Side-chain changes in a minibinder against a cupin

A tryptophan on a β-strand, with a histidine, a glutamine and a glutamate nearby, marks the binding site on this target, a cupin from Chloroflexota. The binder is a 76-residue minibinder. Every structure here, and every rise, fall or tie in binding, is computed rather than measured.

Target sequence: MAVKQDVVTITRWTGGQHPSISAINRLMNKEGLTPYLWSHSPNTRQAVRSHGYHKVLYVAEGSVEVILPDSNQRVVLRRGDRLDVPAGVRHGLHVGSGGAKCIEAALRPIR

Starting binder: QEPLEEIDFSELSKEQKKALLRKFDSPRNAAVIREAIKLIETGDKAAIERLMEKIDDIPIDPAFAIALHHILDLLQ

The binder's N-terminal loop pairs with the target strand that carries this tryptophan, Trp38, while its third and fourth helices cover the neighboring surface. Each design is made from the current lead, initially the starting binder, and compared with it.

1. Problem: What do L4S and E6Q do in the binder's N-terminal loop? Solution: Computed binding goes down. Leu4 rests against target Asn25, Pro35, Leu37 and Ile103, and Glu6 forms a salt bridge with target Lys101. The variant cannot be placed reliably, but lost nonpolar bulk and lost charge are both plausible causes.

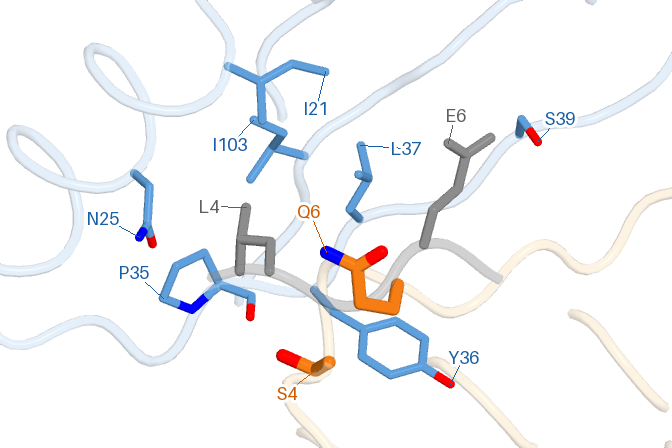
L4S and E6Q, laid onto the earlier pose near target Pro35, Leu37 and Ser39, with old side chains gray, new ones orange and target residues blue. Dashes in these pictures mark polar contacts in a single prediction; the discussion ignores those that don't recur across predictions.

2. Problem: How does the binder fare with H70S and D73W in helix 4? Solution: It is far inferior by the score. His70 hydrogen-bonds to target Trp38, His40, Gln46 and Glu104, while Asp73 pairs with target Arg49. No dependable pose emerges; serine is probably too short for that network, and tryptophan cannot form the salt bridge.

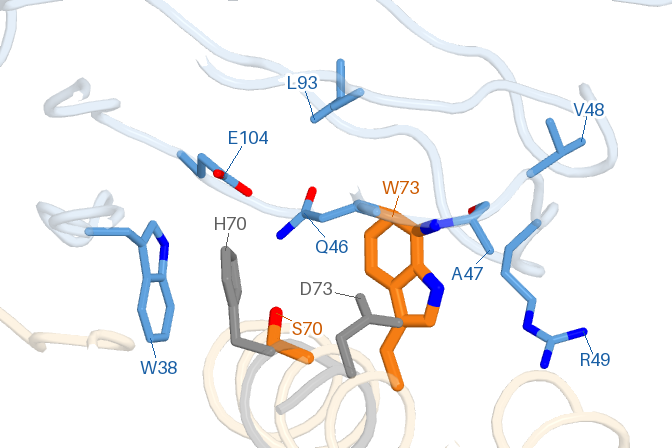
H70S and D73W beside target Trp38, Gln46, Arg49 and Glu104.

3. Problem: What follows from E5N in the loop and D56F in helix 3? Solution: The pair is expected to reduce affinity. Glu5 only grazes target Leu37, whereas Asp56 lies against target His51 and hydrogen-bonds to the Gly52 backbone. A phenylalanine side chain cannot make that bond, though the new pose is uncertain and neither change is isolated.

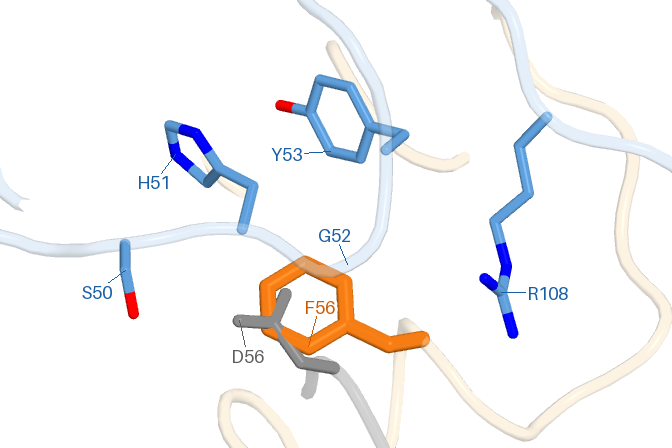
D56F near target His51, Gly52 and Tyr53.

4. Problem: What if F24Y in helix 1 accompanies D56S? Solution: Computed binding holds about level, and the current lead stays. Unlike Phe24, Tyr24 touches and hydrogen-bonds to target Tyr36, but Ser56 loses the bond to target Gly52, and the backbone bond from binder Phe9 to target Ser39 also goes. Gains and losses may cancel.

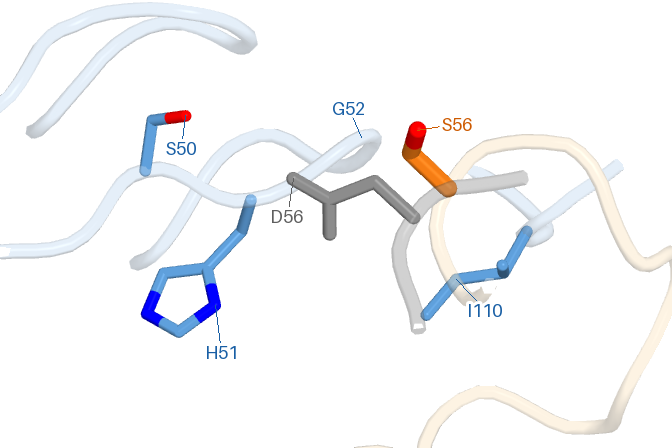
D56S near target Ser50, His51 and Gly52.

5. Problem: Does L74N, late in helix 4, alter anything? Solution: Predicted affinity is essentially unchanged, and the change is not kept. Leu74 only brushes target His40, and Asn74 has no lasting contact, which suggests a peripheral position.

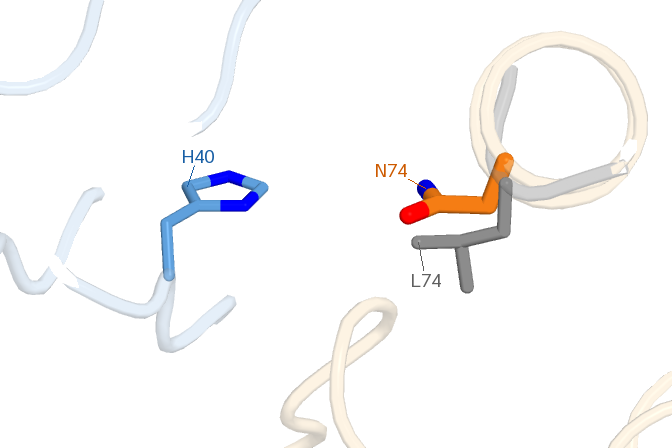
L74N beside target His40.

6. Problem: What is the effect of K17M in helix 1? Solution: The design is about equal by the score and is set aside. Neither lysine nor methionine keeps contact with the target, so this charge seems to matter little to the interface.

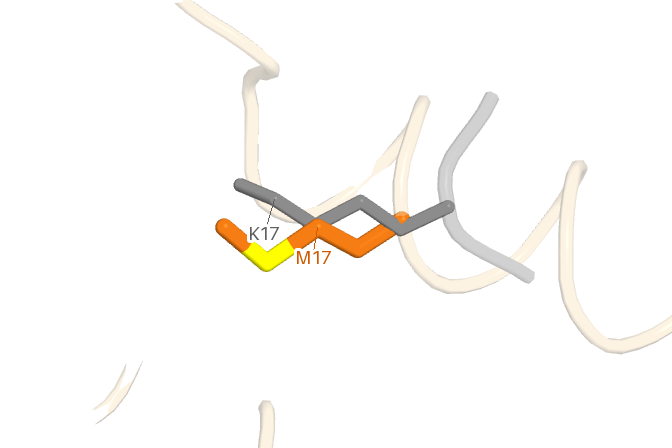
K17M, with no target residue close enough to draw.

7. Problem: How do the larger aromatics L4Y and F24W fare? Solution: Computed binding falls, leaving no trustworthy pose. Tyrosine may fit poorly where Leu4 nestles among target Pro35, Leu37 and Ile103. Phe24 has no steady target contact, but tryptophan there could disturb the binder's own packing.

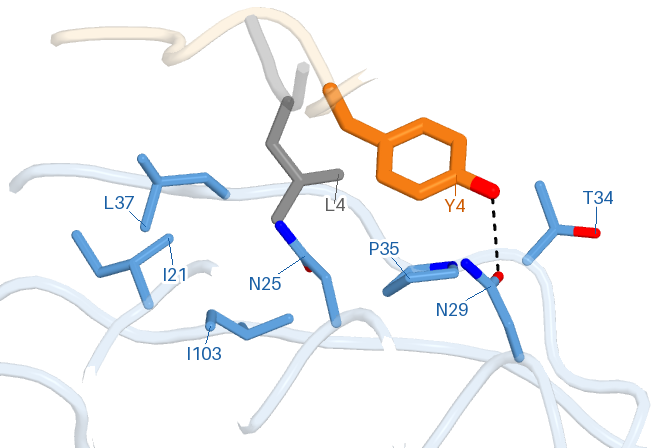
L4Y among target Asn25, Pro35, Leu37 and Ile103.

8. Problem: What happens with F9N in the loop and L74D in helix 4? Solution: Expected affinity stays about the same, and neither is carried forward. Asn9 gives up Phe9's contact with target His40 but still meets Trp38 and keeps the backbone bond to Ser39. Asp74 makes no steady contact. New backbone pairing between binder Glu5 and target Leu37 may compensate.

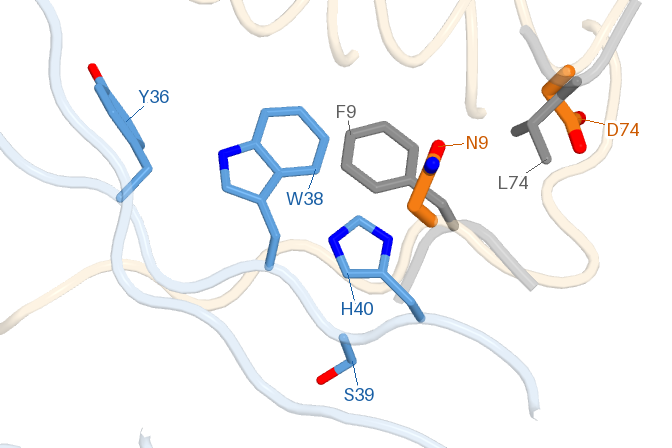
F9N and L74D near target Trp38, Ser39 and His40.

9. Problem: What comes of P62G and H70Q in helix 4? Solution: This design is inferior by the score. It replaces both Pro62, which leans on target Arg108, and the histidine beside target Trp38. Glycine may loosen the start of the helix, but without a reliable pose the cause stays open.

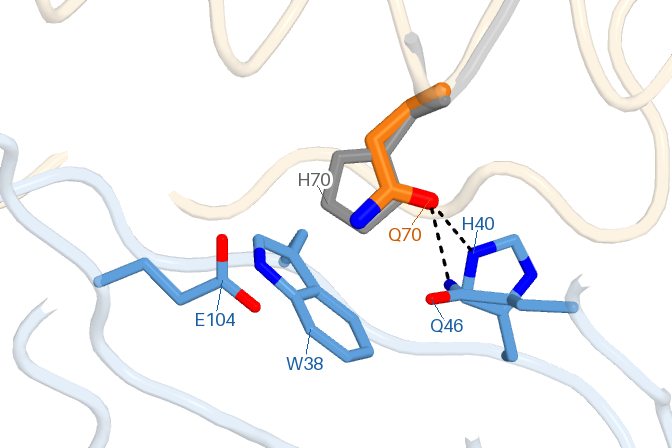
H70Q among target Trp38, His40, Gln46 and Glu104.

10. Problem: Where do S10H in the loop and I66Y in helix 4 leave the binder? Solution: They are expected to reduce affinity. Ser10 touches target Ser41, and Ile66 sits against target Tyr36, Glu104 and Ala105. The variant's placement is unclear; either larger ring might crowd the interface.

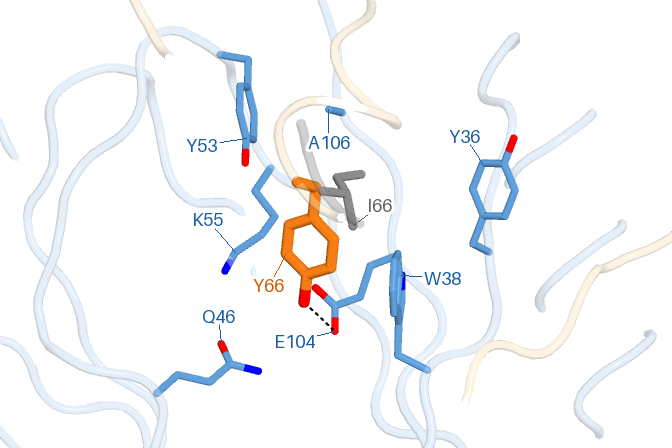
I66Y near target Tyr36, Trp38, Glu104 and Ala106.

11. Problem: What do D56N in helix 3 and A63R in helix 4 do together? Solution: Computed binding goes up, and this becomes the current lead. Asn56 preserves aspartate's contacts with target His51 and Gly52. Where Ala63 has no steady partner, Arg63 lies on target Tyr36 and hydrogen-bonds to the backbone of Thr34 and Pro35. That reach may help, as may neutralizing position 56; their shares cannot be separated.

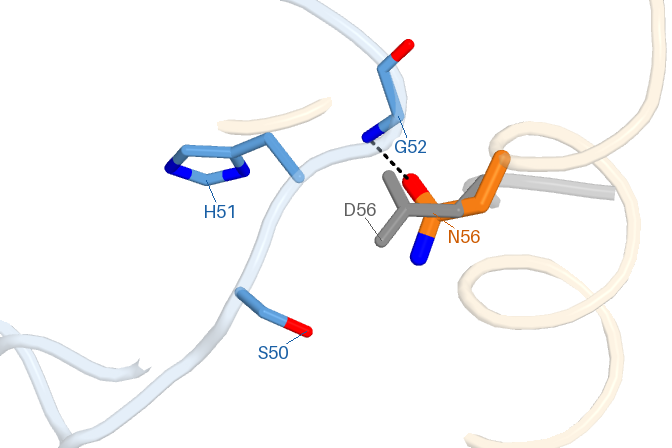
D56N beside target Ser50, His51 and Gly52.

12. Problem: What if the reversal N56D is combined with H70Q? Solution: The result is inferior by the score. Asp56 now bonds to the backbone of target His51 instead of Gly52. Gln70 stays against target Trp38 but trades histidine's bond to Glu104 for bonds to His40 and Gln46. Binder Glu49 and Met52 also let go of target Arg49. Either change could be responsible.

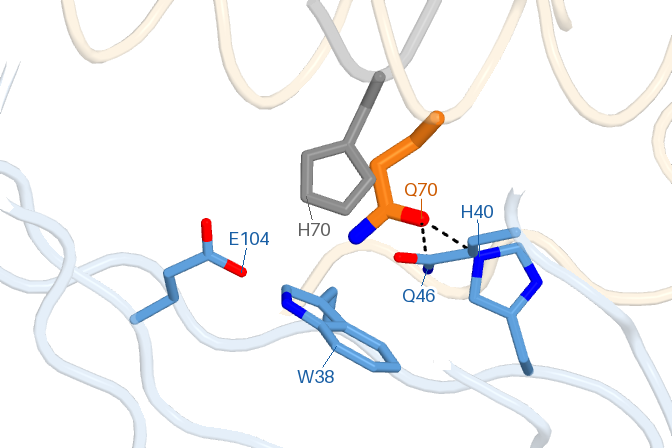
H70Q with target Trp38, His40, Gln46 and Glu104.

13. Problem: How does H69D alone, in helix 4, compare? Solution: It is expected to enhance affinity and joins the current lead. His69 contacts target His51 and Tyr53; Asp69 still touches His51 and forms a salt bridge with target Arg49, which binder Glu49 releases. Binder Asp73 also settles against that arginine and bonds to the backbone of target Ala47. Acids one helical turn apart appear to suit this positive side chain.

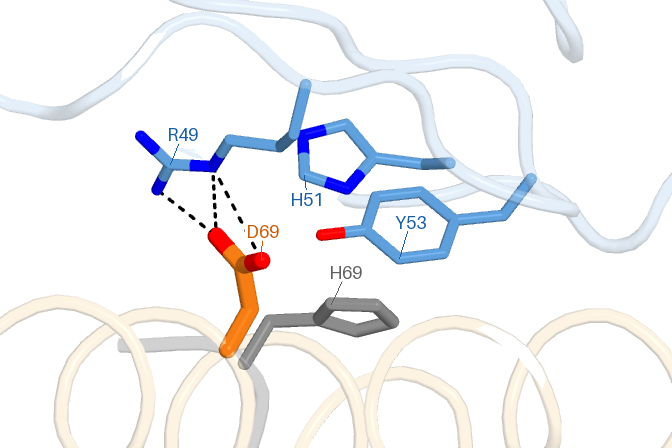
H69D near target Arg49, His51 and Tyr53.

14. Problem: What does N56Y do in helix 3? Solution: Computed binding goes down. Tyr56 meets target Tyr53 and Ala106, abandoning asparagine's contact with His51 and its bond to the Gly52 backbone. Together with the earlier phenylalanine design, this suggests that the target loop prefers a compact polar partner.

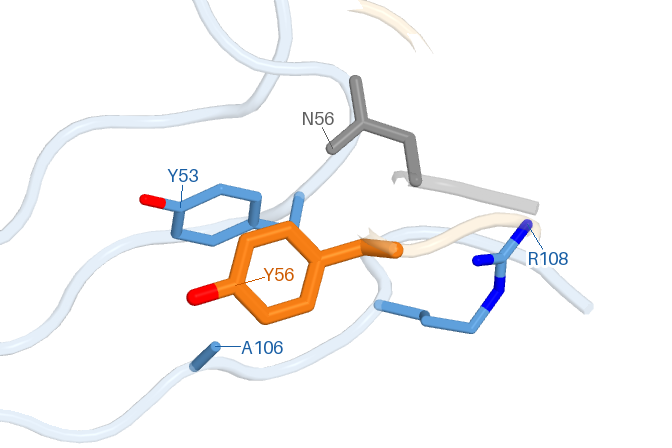
N56Y near target Tyr53, Ala106 and Arg108, with the old binder laid onto the new pose.

15. Problem: What is the effect of I7V in the N-terminal loop? Solution: The design is far superior by the score and becomes the current lead. Like isoleucine, Val7 touches target Tyr36 and pairs its backbone with Leu37 and Ser39, so its own contacts do not explain the gain. The smaller side chain may let the loop settle differently: binder Glu2 and Asp8 gain hydrogen bonds to target Asn25 and Ser39 respectively, although binder Arg63 loses some.

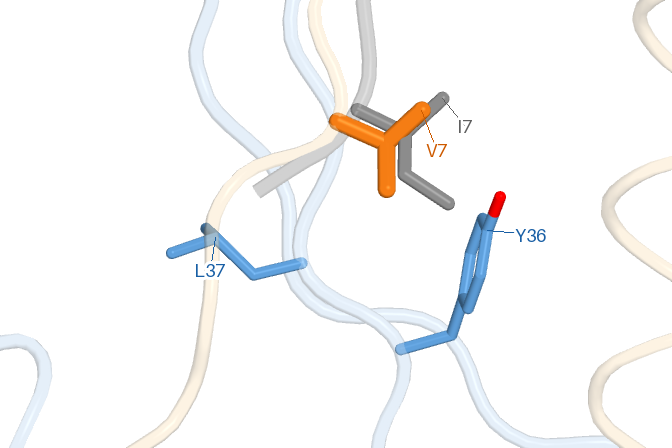
I7V beside target Tyr36 and Leu37.

16. Problem: How does I60L, in the loop before helix 4, fare with H70Q? Solution: Computed binding goes up, and both enter the current lead. Leu60 just reaches target Arg108, where Ile60 has no steady contact. Gln70 keeps histidine's bonds to target His40 and Gln46 but loses Trp38 and Glu104. Added packing of binder Ala65 on target Tyr53, and binder Asp69 on target Arg49, may outweigh that. Since H70Q also appears in two inferior designs, its value may depend on the accompanying changes.

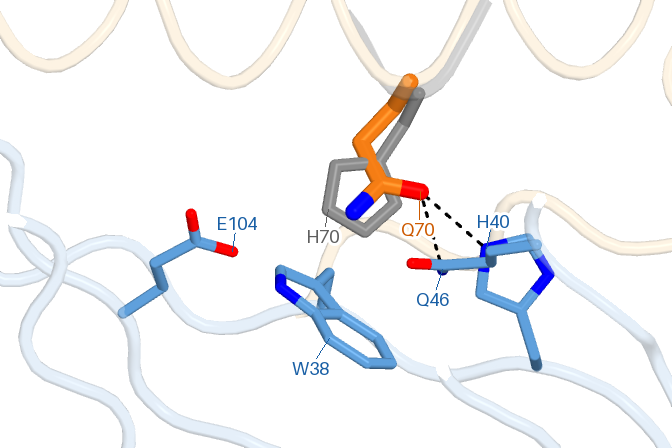
H70Q facing target Trp38, His40, Gln46 and Glu104.

17. Problem: What follows from D69Y and L74Q in helix 4? Solution: The pair is expected to reduce affinity. Tyr69 lies against target His51 and Tyr53 and bonds to the Gly52 backbone, but the salt bridge to Arg49 is gone. Gln74, like leucine, only skims target His40, so the lost charge pair is the likelier cause.

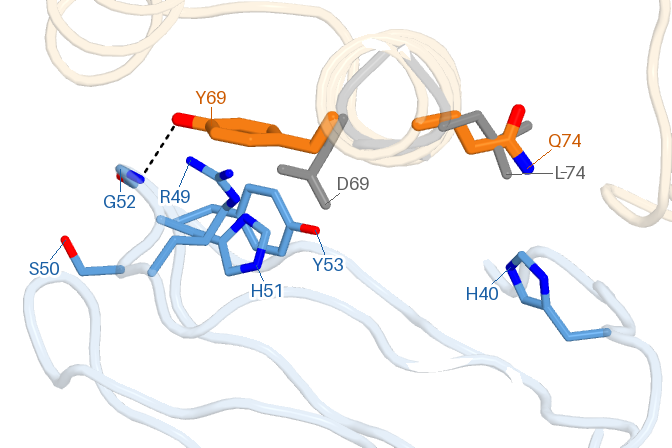
D69Y and L74Q near target His40, Arg49, His51 and Tyr53.

18. Problem: What does D61P do just before helix 4? Solution: Computed binding is about unchanged, and the current lead stands. Neither aspartate nor proline holds a contact with the target, which probably explains the tolerance.

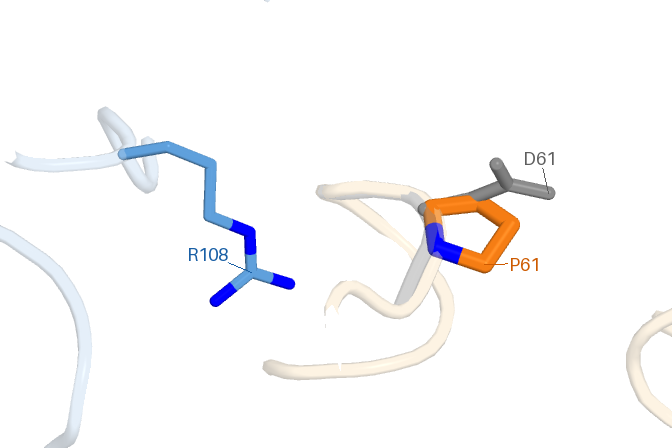
D61P near target Arg108.

The best overall is design 16, which carries I7V, D56N, I60L, A63R, H69D and H70Q. It is far superior to the start by the score, and its interface is predicted with confidence.

Final binder: QEPLEEVDFSELSKEQKKALLRKFDSPRNAAVIREAIKLIETGDKAAIERLMEKINDIPLDPRFAIALDQILDLLQ

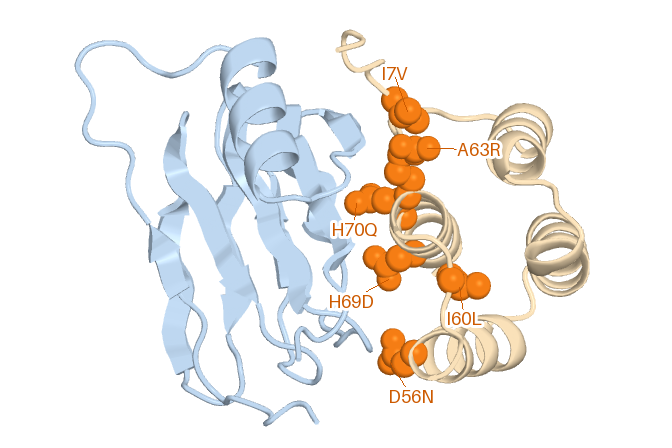
The final complex, with the target pale blue, the binder pale orange and side chains that differ from the start as orange spheres.

The predictions favor a binder whose N-terminal loop pairs, through the backbone of positions 7 and 9, with target Leu37 and Ser39. Valine is strongly preferred to isoleucine at binder position 7. Beside it, the favored designs keep leucine at 4 for the target's nonpolar patch of Pro35, Leu37 and Ile103, and glutamate at 6 for target Lys101.

On the binder's helices, they favor aspartates at 69 and 73 around target Arg49, a compact hydrogen-bonding residue at 56 for the target Gly52 backbone, and arginine at 63 and isoleucine at 66 against target Tyr36. Position 70 appears to need a polar side chain long enough to reach target His40 and Gln46, histidine or glutamine depending on context. Several of these preferences rest on paired changes, and the clearest are at 7, 56 and 69.

The predictions argue against large aromatics at binder positions 4, 56, 66, 69 and 73, against serine at 4 or 70, and against removing the acids that face the target's positive charges. Binder positions 17, 61 and 74 seem to contribute little.